User: The target is UPF0213 protein H16_B0156 from Cupriavidus necator: MSADSAWYLYLLECTGDSIYTGITTDVARRFAEHLSGKGAKYTRSRKPIRVLGQLRFDTKSEALKAEIEIKRLSSTQKRAFCAQLPATEPAR
The starting antibody Fv is: VH: QVQLQQSGPRLVRPSQTLSLTCAISGDSITSKLAAWSWIRQSPSRGLEWLGRTAYQSRWRNDYAVSVKSRITVNPDTSRNQFTLQLNSVTPEDTALYYCARTSLIRWAFDIWGQGTLVTVSS VL: QSALTQPASVSGSPGQSITISCTGTSSLIGDNEFLSWYQQHPDKAPKVLLYELSKRPSGVSSRFSGSKSGNTASLTISGLQAEDQADYHCSSLAKGNRWVFGGGTKLTVL

Predicted structure:
């Protein structure tokens, strides 16, 4: 079984009390791209702070479907969603 | 259609363990956007959420403070079901027990089992 | 005792509008977006009626609406019908992924 097809839905805490949602095969690499300004248009104007949470999916299609559902949530709802996960702890 | 089917004994003696099973059809217990809860109902307490299990990268359980020392919710992926175990029961644990799916994106119990009345008495 | 307070009973006549309240703290109601309502007919399991305060699942009549003011959430049933006679429960998500239910309200349609 190949593991190279795994996809992740991830949420980034950004400046201005905002939350970015995306999918990728490598969360650490994608976060670094966002930090360096090579990510999405959204994160070039709102600097990423940390990975708030992530979910693993076996296929891109499953990750895309979840992304649609999560993107309709408010920032407050996205934080509550991530609190239900074994999420990456905030830096302290 | 997602359905939850409950099973288990309806009479339990004081100090014993109450054990109930909830079988899931039409959904997977490892669904990343759902959690699987137990809720009970009695005339004196109304509806009372007891606990849940959920799978994202590992199983995470959350329990109500009132029962935390006595409760276990166990998933079984091979049978697509989850169980409630409540230890050291007393007559105060007599209630109608429900299993329910919790939507993690709507924050609601959107599918419920049929309910099982469990009586704790000697 | 429940941290969410509901009236024990309310009544109304067919065609009227009625409101069921659910009162709590700012953490459970006022500053909380995760309130849901459930309808429970006798000898049946509860059924979700509203989620996220005021959103209706598919198949729930537009006669049911939700709102809040301060630390009180309200379920309003307009055009009351005999089949609305049931128990109604509010629920809110507390800290630590723990759920709280109100004590329930028995609605009688006269």
């Amino acid at each position: 079984m190949s593991a190279d097809s795994a996809w992740y839905l991830y949420l980034l805490e950004c400046t201005g009390d905002s939350i970015y949602t995306g999918i990728t095969t490598d969360v650490a690499r994608r976060f670094a791209e966002h930090l360096s300004g090579k990510g999405a248009k959204y994160t070039r104007s709102r600097k990423p702070i940390r990975v708030l949470g992530q979910l693993r999916f076996d296929t891109k299609s499953e990750a895309l479907k979840a992304e649609i559902e999560i993107k309709r949530l408010s920032s407050t709802q996205k934080r509550a969603f991530c609190a239900q996960l074994p999420a990456t702890e905030p830096a302290r | 259609q997602v359905q939850l089917q409950q099973s288990g004994p309806r009479l339990v003696r004081p100090s014993q363990t109450l054990s109930l099973t909830c079988a899931i059809s039409g959904d997977s217990i490892t669904s990343k956007l759902a959690a699987w809860s137990w809720i009970r109902q009695s005339p004196s307490r109304g509806l009372e959420w007891l606990g849940r299990t959920a799978y994202q990268s590992r199983w995470r359980n959350d329990y109500a403070v009132s029962v935390k020392s006595r409760i276990t919710v166990n998933p079984d992926t091979s049978r697509n079901q989850f169980t409630l175990q409540l230890n050291s029961v007393t007559p105060e644990d007599t209630a109608l027990y429900y299993c329910a799916r919790t939507s993690l994106i709507r924050w609601a119990f959107d599918i419920w089992g049929q309910g099982t009345l469990v009586t704790v008495s000697s | 005792q429940s941290a969410l307070t509901q009236p024990a009973s309310v009544s109304g006549s067919p065609g009227q509008s009625i409101t069921i309240s659910c009162t709590g703290t700012s953490s459970l109601i006022g500053d909380n977006e995760f309130l849901s309502w459930y309808q429970q007919h006798p000898d049946k399991a509860p059924k979700v009626l509203l989620y996220e305060l005021s959103k209706r699942p598919s198949g729930v009549s537009s006669r049911f609406s939700g709102s809040k003011s301060g630390n009180t959430a309200s379920l309003t049933i307009s055009g009351l019908q005999a089949e609305d006679q049931a128990d109604y429960h509010c629920s809110s998500l507390a800290k630590g992924n723990r759920w709280v239910f109100g004590g329930g309200t028995k609605l009688t349609v006269l």
Where do they meet?

Model: All structures and outcomes here are model predictions, and experiments could disagree. H: and L: mark the heavy and light chains, and target residues have no prefix. Numbering is sequential along each chain.

CDR-H3 covers a largely hydrophobic helical patch, with H:L104, H:I105 and H:W107 around F81. CDR-H1 reaches the strand at L55 to F57, CDR-H2 spans L55 and the loop at L85 and P86, and the light chain meets T76, Q77, A80 and Q84.

User: What happens with R to S at position H:52, Q to H at H:56, R to K at H:60 and R to D at H:106?

Model: Predicted binding is about unchanged, so the start remains the template, the best design so far. H:K60 trades hydrogen bonds to the target backbone for packing, and H:H56 loses P86. Removing the positive charge near R72 brings no net gain in this combination.

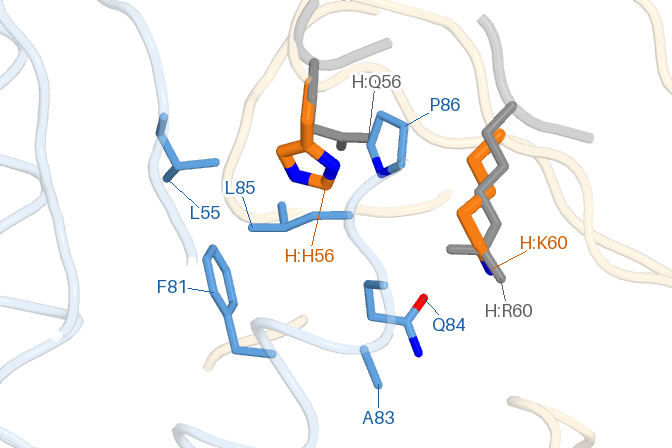
Q to H at H:56 and R to K at H:60 near L55, L85 and P86, with old side chains gray, new ones orange and target residues blue. Here and below, any dashes link polar atoms that lie close in one sampled model; some don't hold up in repeat predictions, and the text doesn't count them.

User: And Q to N at position H:56 with D to S at L:31?

Model: Predicted binding is greatly improved, and this becomes the template. H:N56 keeps L55, L85 and P86 and adds a hydrogen bond to the Q54 backbone. L:31 has no stable contact either way, so the shorter amide is the likelier cause, though it is not tested alone.

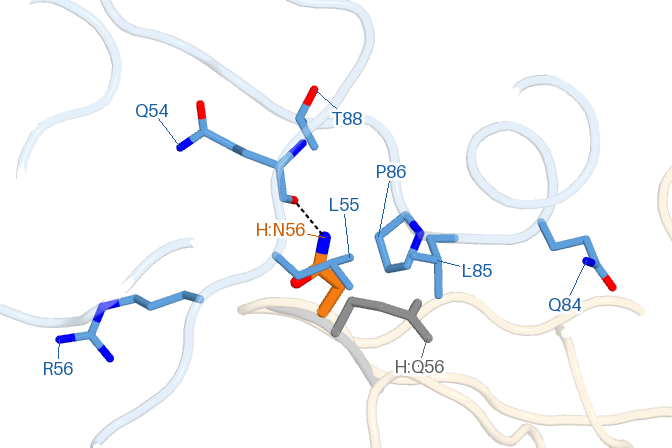
Q to N at H:56 beside Q54, L55 and P86.

User: What about L to Y at position H:33, R to Y at H:52, N to W at H:56 and W to K at H:107?

Model: This scores far below the template. The model finds no reliable placement, so the new contacts are unknown. Plausibly, lysine suits the hydrophobic patch poorly, and tryptophan at H:56 sacrifices the Q54 bond.

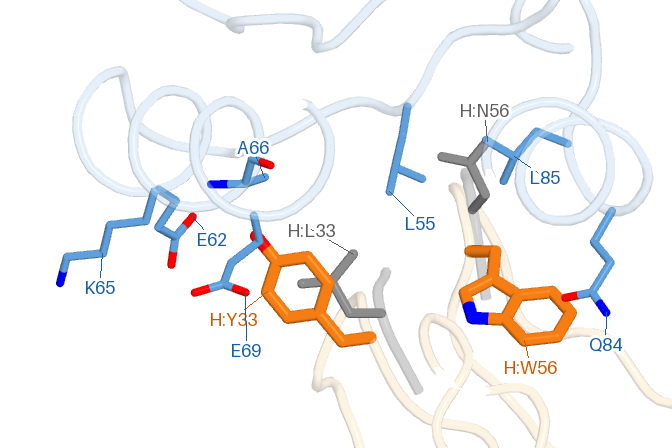
N to W at H:56 and L to Y at H:33, with L55, A66 and E69.

User: How about I to F at position L:29 and L to F at L:93?

Model: The pair is predicted to be tolerated, and the template stays. In CDR-L3, L:F93 reaches A80 and Q84, while L:F29 remains off the target. Losing the H:L104 backbone bond to Q84 may offset the added packing.

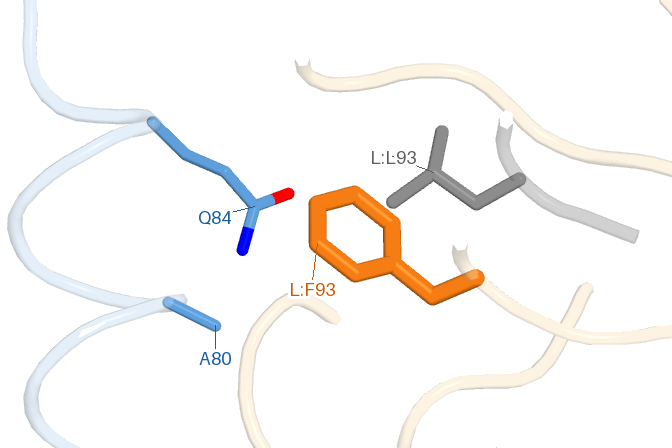
L to F at L:93 beside A80 and Q84.

User: And R to K at both positions H:60 and H:106?

Model: This scores level with the template and is not kept. H:K60 lies against L85 and P86 without arginine's bonds to the A83 and L85 backbone, suggesting those are dispensable. H:106 has no lasting contact either way.

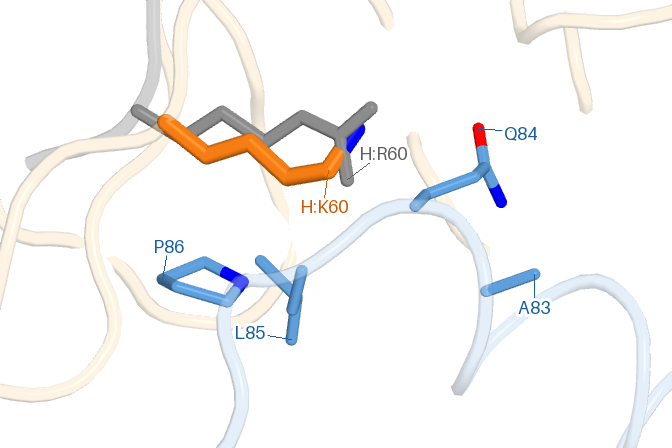
R to K at H:60 beside A83, L85 and P86.

User: What do S to E at position H:57 and W to L at H:107 do?

Model: They are predicted to be severely damaging. H:E57 gains contact with R56, but where tryptophan covers L73, Q77, A80, F81 and Q84, leucine retains only Q84. It is probably too small to span the patch.

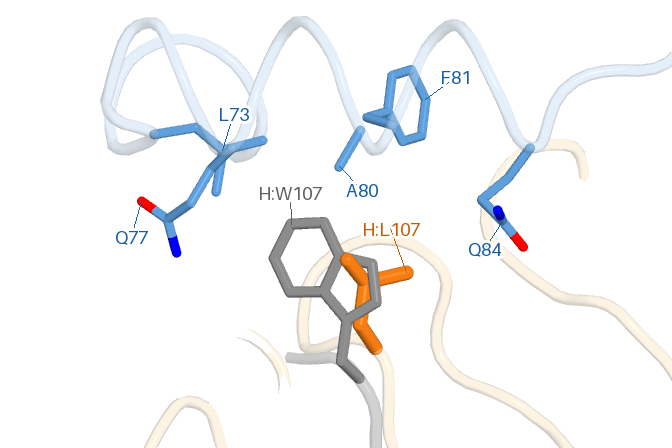
W to L at H:107 with L73, Q77, A80, F81 and Q84.

User: What of R to K at position H:60, W to F at H:107, N to D at L:32 and L to F at L:93?

Model: The set is computed to be favorable, and all four enter the template. H:F107 still covers Q77, A80 and F81, while L:F93 and H:K60 meet Q84. L:D32 makes no firm contact, but neighboring L:E33 gains hydrogen bonds to S74 and Q77. The two rings may share tryptophan's role, though no single change can be credited.

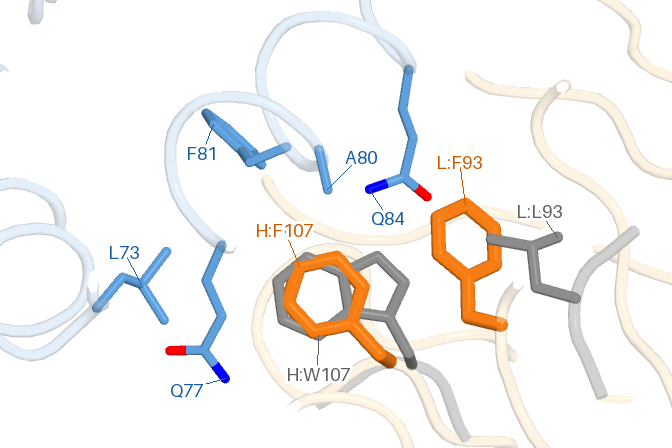
W to F at H:107 and L to F at L:93 near Q77, F81 and Q84.

User: And K to R at position H:32, K to H at H:60, R to K at H:106 and F to L at L:93?

Model: Predicted binding is essentially unchanged, so the template stands. H:R32 preserves the R56 backbone bond and F57 packing. H:H60 keeps only P86 and L:L93 merely grazes Q84, at no evident net cost.

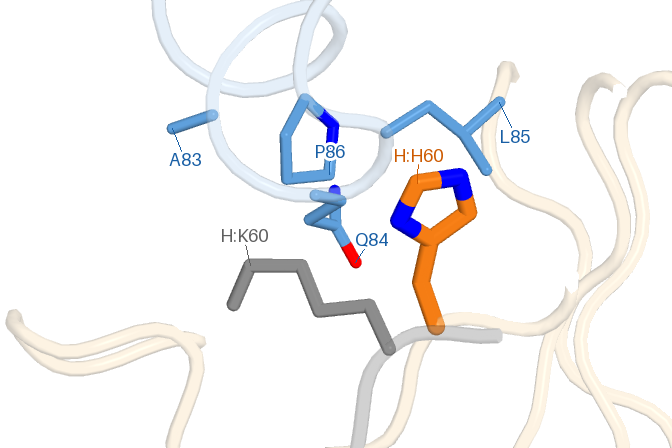
K to H at H:60 beside Q84, L85 and P86.

User: How about A to V at position H:34, A to L at H:54, R to K at H:106 and W to Y at L:99?

Model: This scores above the template and replaces it. H:L54 and L:Y99 just brush the target around Q84, H:V34 stays clear, and H:L33 gains A66. H:K106 avoids arginine's closeness to the positive R72, but it also appears in earlier neutral variants. The contacts do not clearly explain the gain.

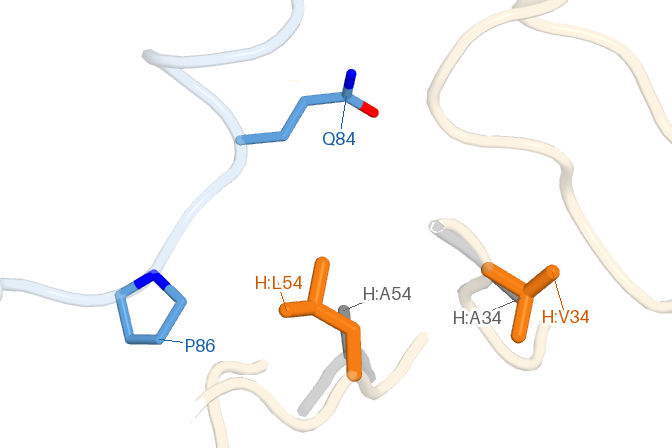
A to L at H:54 and A to V at H:34, with Q84 and P86.

User: What about F to Y at position H:107 and F to L at L:34?

Model: Predicted binding is reduced. H:Y107 hydrogen-bonds to the Q77 and F81 backbone but stops packing against F81. In CDR-L1, leucine gives up most of the ring's contact with T76, Q77 and A80. Either loss could be responsible.

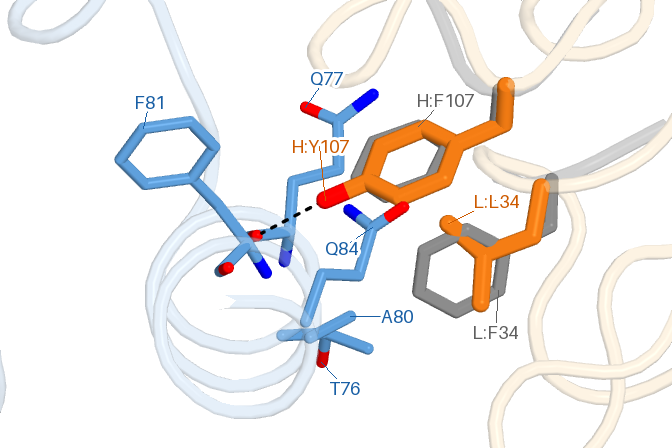
F to Y at H:107 and F to L at L:34 near T76, Q77, A80 and F81.

User: And S to R at position H:57, K to Y at H:60, D to Y at L:32 and E to Q at L:33?

Model: Together they are computed to be unfavorable. H:R57 forms a salt bridge with E89 but approaches R56 and R92, and H:Y60 exchanges L85 for P90. L:Y32 meets T76, and L:Q33 keeps the backbone bond to Q77. Charge repulsion may outweigh the added contacts.

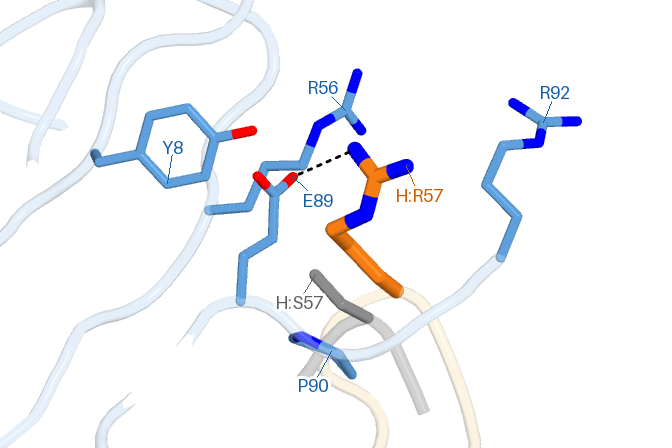
S to R at H:57 among R56, E89 and R92.

User: What happens with S to V at position H:57, I to L at H:105, S to N at L:31 and L to I at L:35?

Model: They are predicted to be tolerated, without displacing the template. H:L105 touches E69, L73 and F81 just as isoleucine does, and H:V57 rests against R56. Neither light-chain position engages the target.

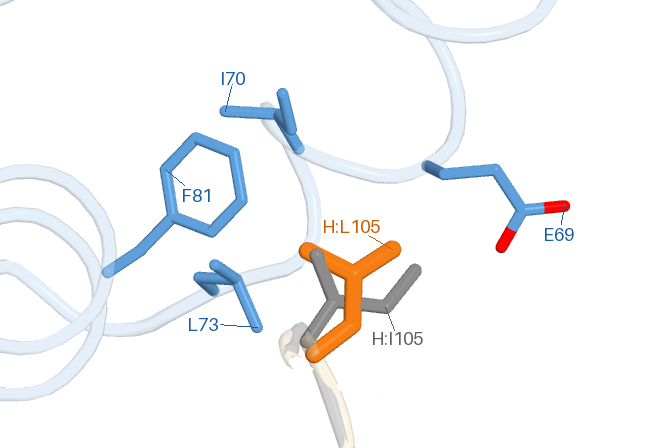
I to L at H:105 beside E69, L73 and F81.

User: And F to W at position H:107 with E to S at L:52?

Model: The variant scores alongside the template, which stays. Tryptophan adds L73 to the contacts phenylalanine makes, so either ring seems adequate. L:52, in CDR-L2, is marginal before and after.

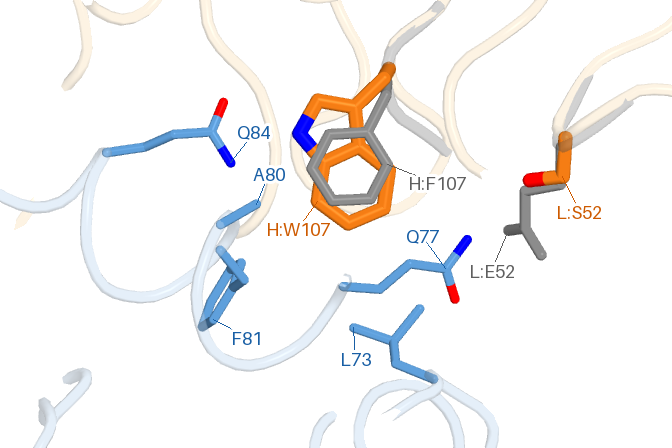
F to W at H:107 and E to S at L:52 near L73, Q77 and F81.

User: How about L to H at position H:54 and F to L at H:107?

Model: This is predicted to be damaging. H:H54 only skims the target, while H:L107 loses Q77, A80 and F81, and CDR-L1 also loses contacts with Q77. Both variants with leucine at H:107 fall back, pointing to a need for an aromatic ring.

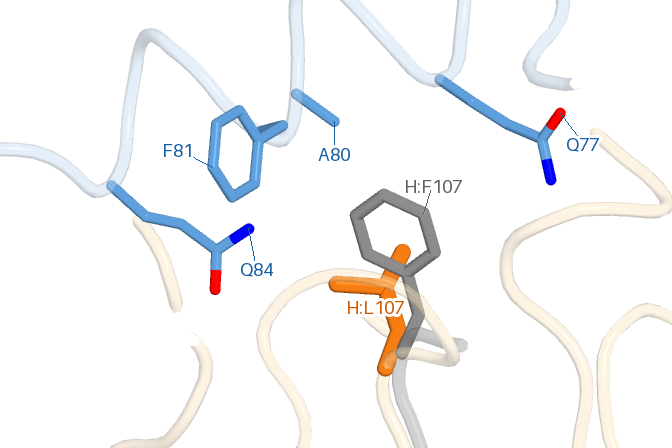
F to L at H:107 with Q77, A80 and F81.

User: What of L to A at position H:54 and K to R at H:60?

Model: Predicted binding is effectively unchanged, and neither reversion is kept. H:A54 still grazes P86, and H:R60 regains the L85 backbone bond. Both positions appear permissive toward these residues.

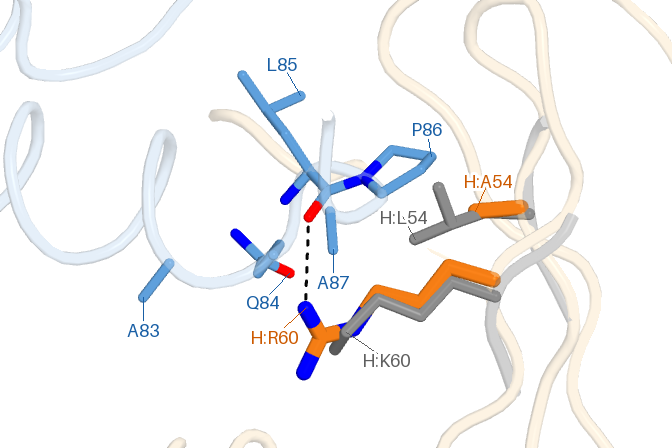
K to R at H:60 and L to A at H:54 near L85 and P86.

User: And I to V at position H:29, S to D at L:31, E to D at L:33 and F to Y at L:93?

Model: The set is computed to be neutral, leaving the template in place. L:Y93 keeps Q84 and adds A80, and L:D33 retains the backbone bond to Q77. H:V29 and L:D31 lack stable contacts. Restoring that aspartate without evident cost supports H:N56 as the source of the earlier large gain.

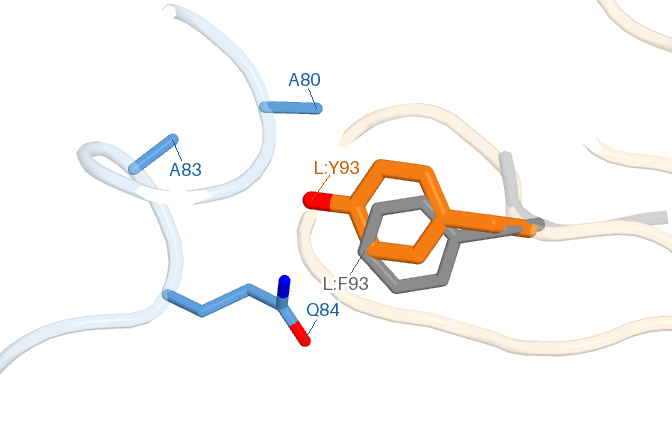
F to Y at L:93 beside A80 and Q84.

User: What about S to N at position H:57, I to L at H:105, K to G at L:95 and R to Q at L:98?

Model: This scores about the same as the template and is not adopted. H:L105 keeps E69 and F81 while swapping L73 for I70. H:N57 makes only glancing contact, and the two CDR-L3 positions stay off the target.

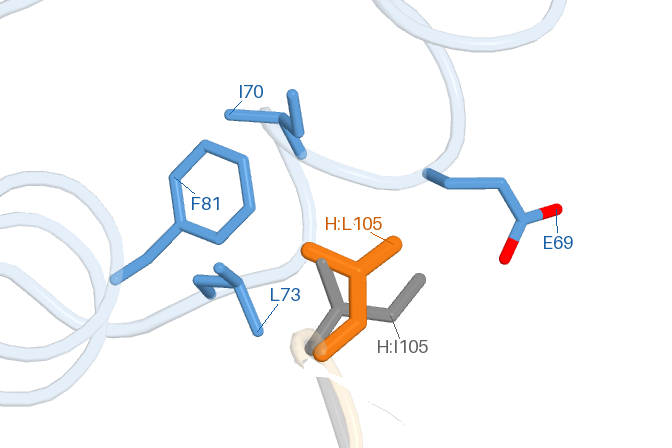
I to L at H:105 with E69, I70, L73 and F81.

User: Which design is best overall?

Model: The variant that introduces H:V34, H:L54, H:K106 and L:Y99, which also inherits H:N56, H:K60, H:F107, L:S31, L:D32 and L:F93. Its predicted binding is far above the start's, and its interface is confidently modelled.

Its sequence is: VH: QVQLQQSGPRLVRPSQTLSLTCAISGDSITSKLVAWSWIRQSPSRGLEWLGRTLYNSRWKNDYAVSVKSRITVNPDTSRNQFTLQLNSVTPEDTALYYCARTSLIKFAFDIWGQGTLVTVSS VL: QSALTQPASVSGSPGQSITISCTGTSSLIGSDEFLSWYQQHPDKAPKVLLYELSKRPSGVSSRFSGSKSGNTASLTISGLQAEDQADYHCSSFAKGNRYVFGGGTKLTVL

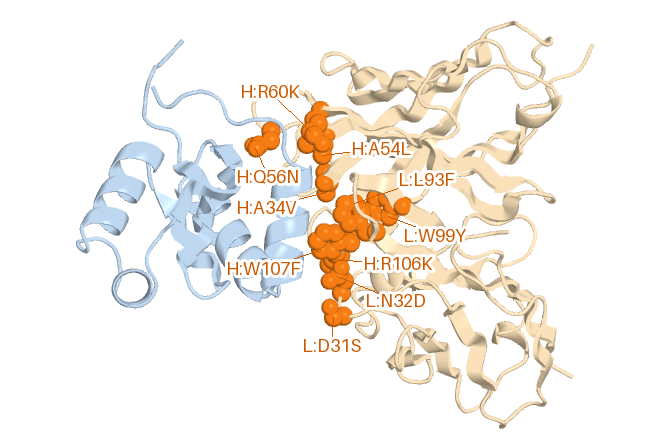
The whole final complex, with the target pale blue, the binder pale orange and side chains that differ from the start as orange spheres.

User: What does this target want from a binder?

Model: The predictions favor a hydrophobic center on Q77, A80 and F81: phenylalanine or tryptophan at H:107, supported by H:L104, isoleucine or leucine at H:105, and probably a ring at L:34. Along the strand, they favor hydrogen-bond donors for the target backbone, especially asparagine at H:56 for Q54, with lysine or arginine at H:32 for R56. H:R52, L:F93 and L:N97 surround Q84, although L:93 also accepts tyrosine or leucine. H:60 accepts lysine, arginine or histidine beside P86.

They argue most clearly against leucine at H:107. Lysine or tyrosine there, tryptophan at H:56, leucine at L:34, and arginine at H:57 near R56 and R92 are also suspect, though each appears only alongside other changes.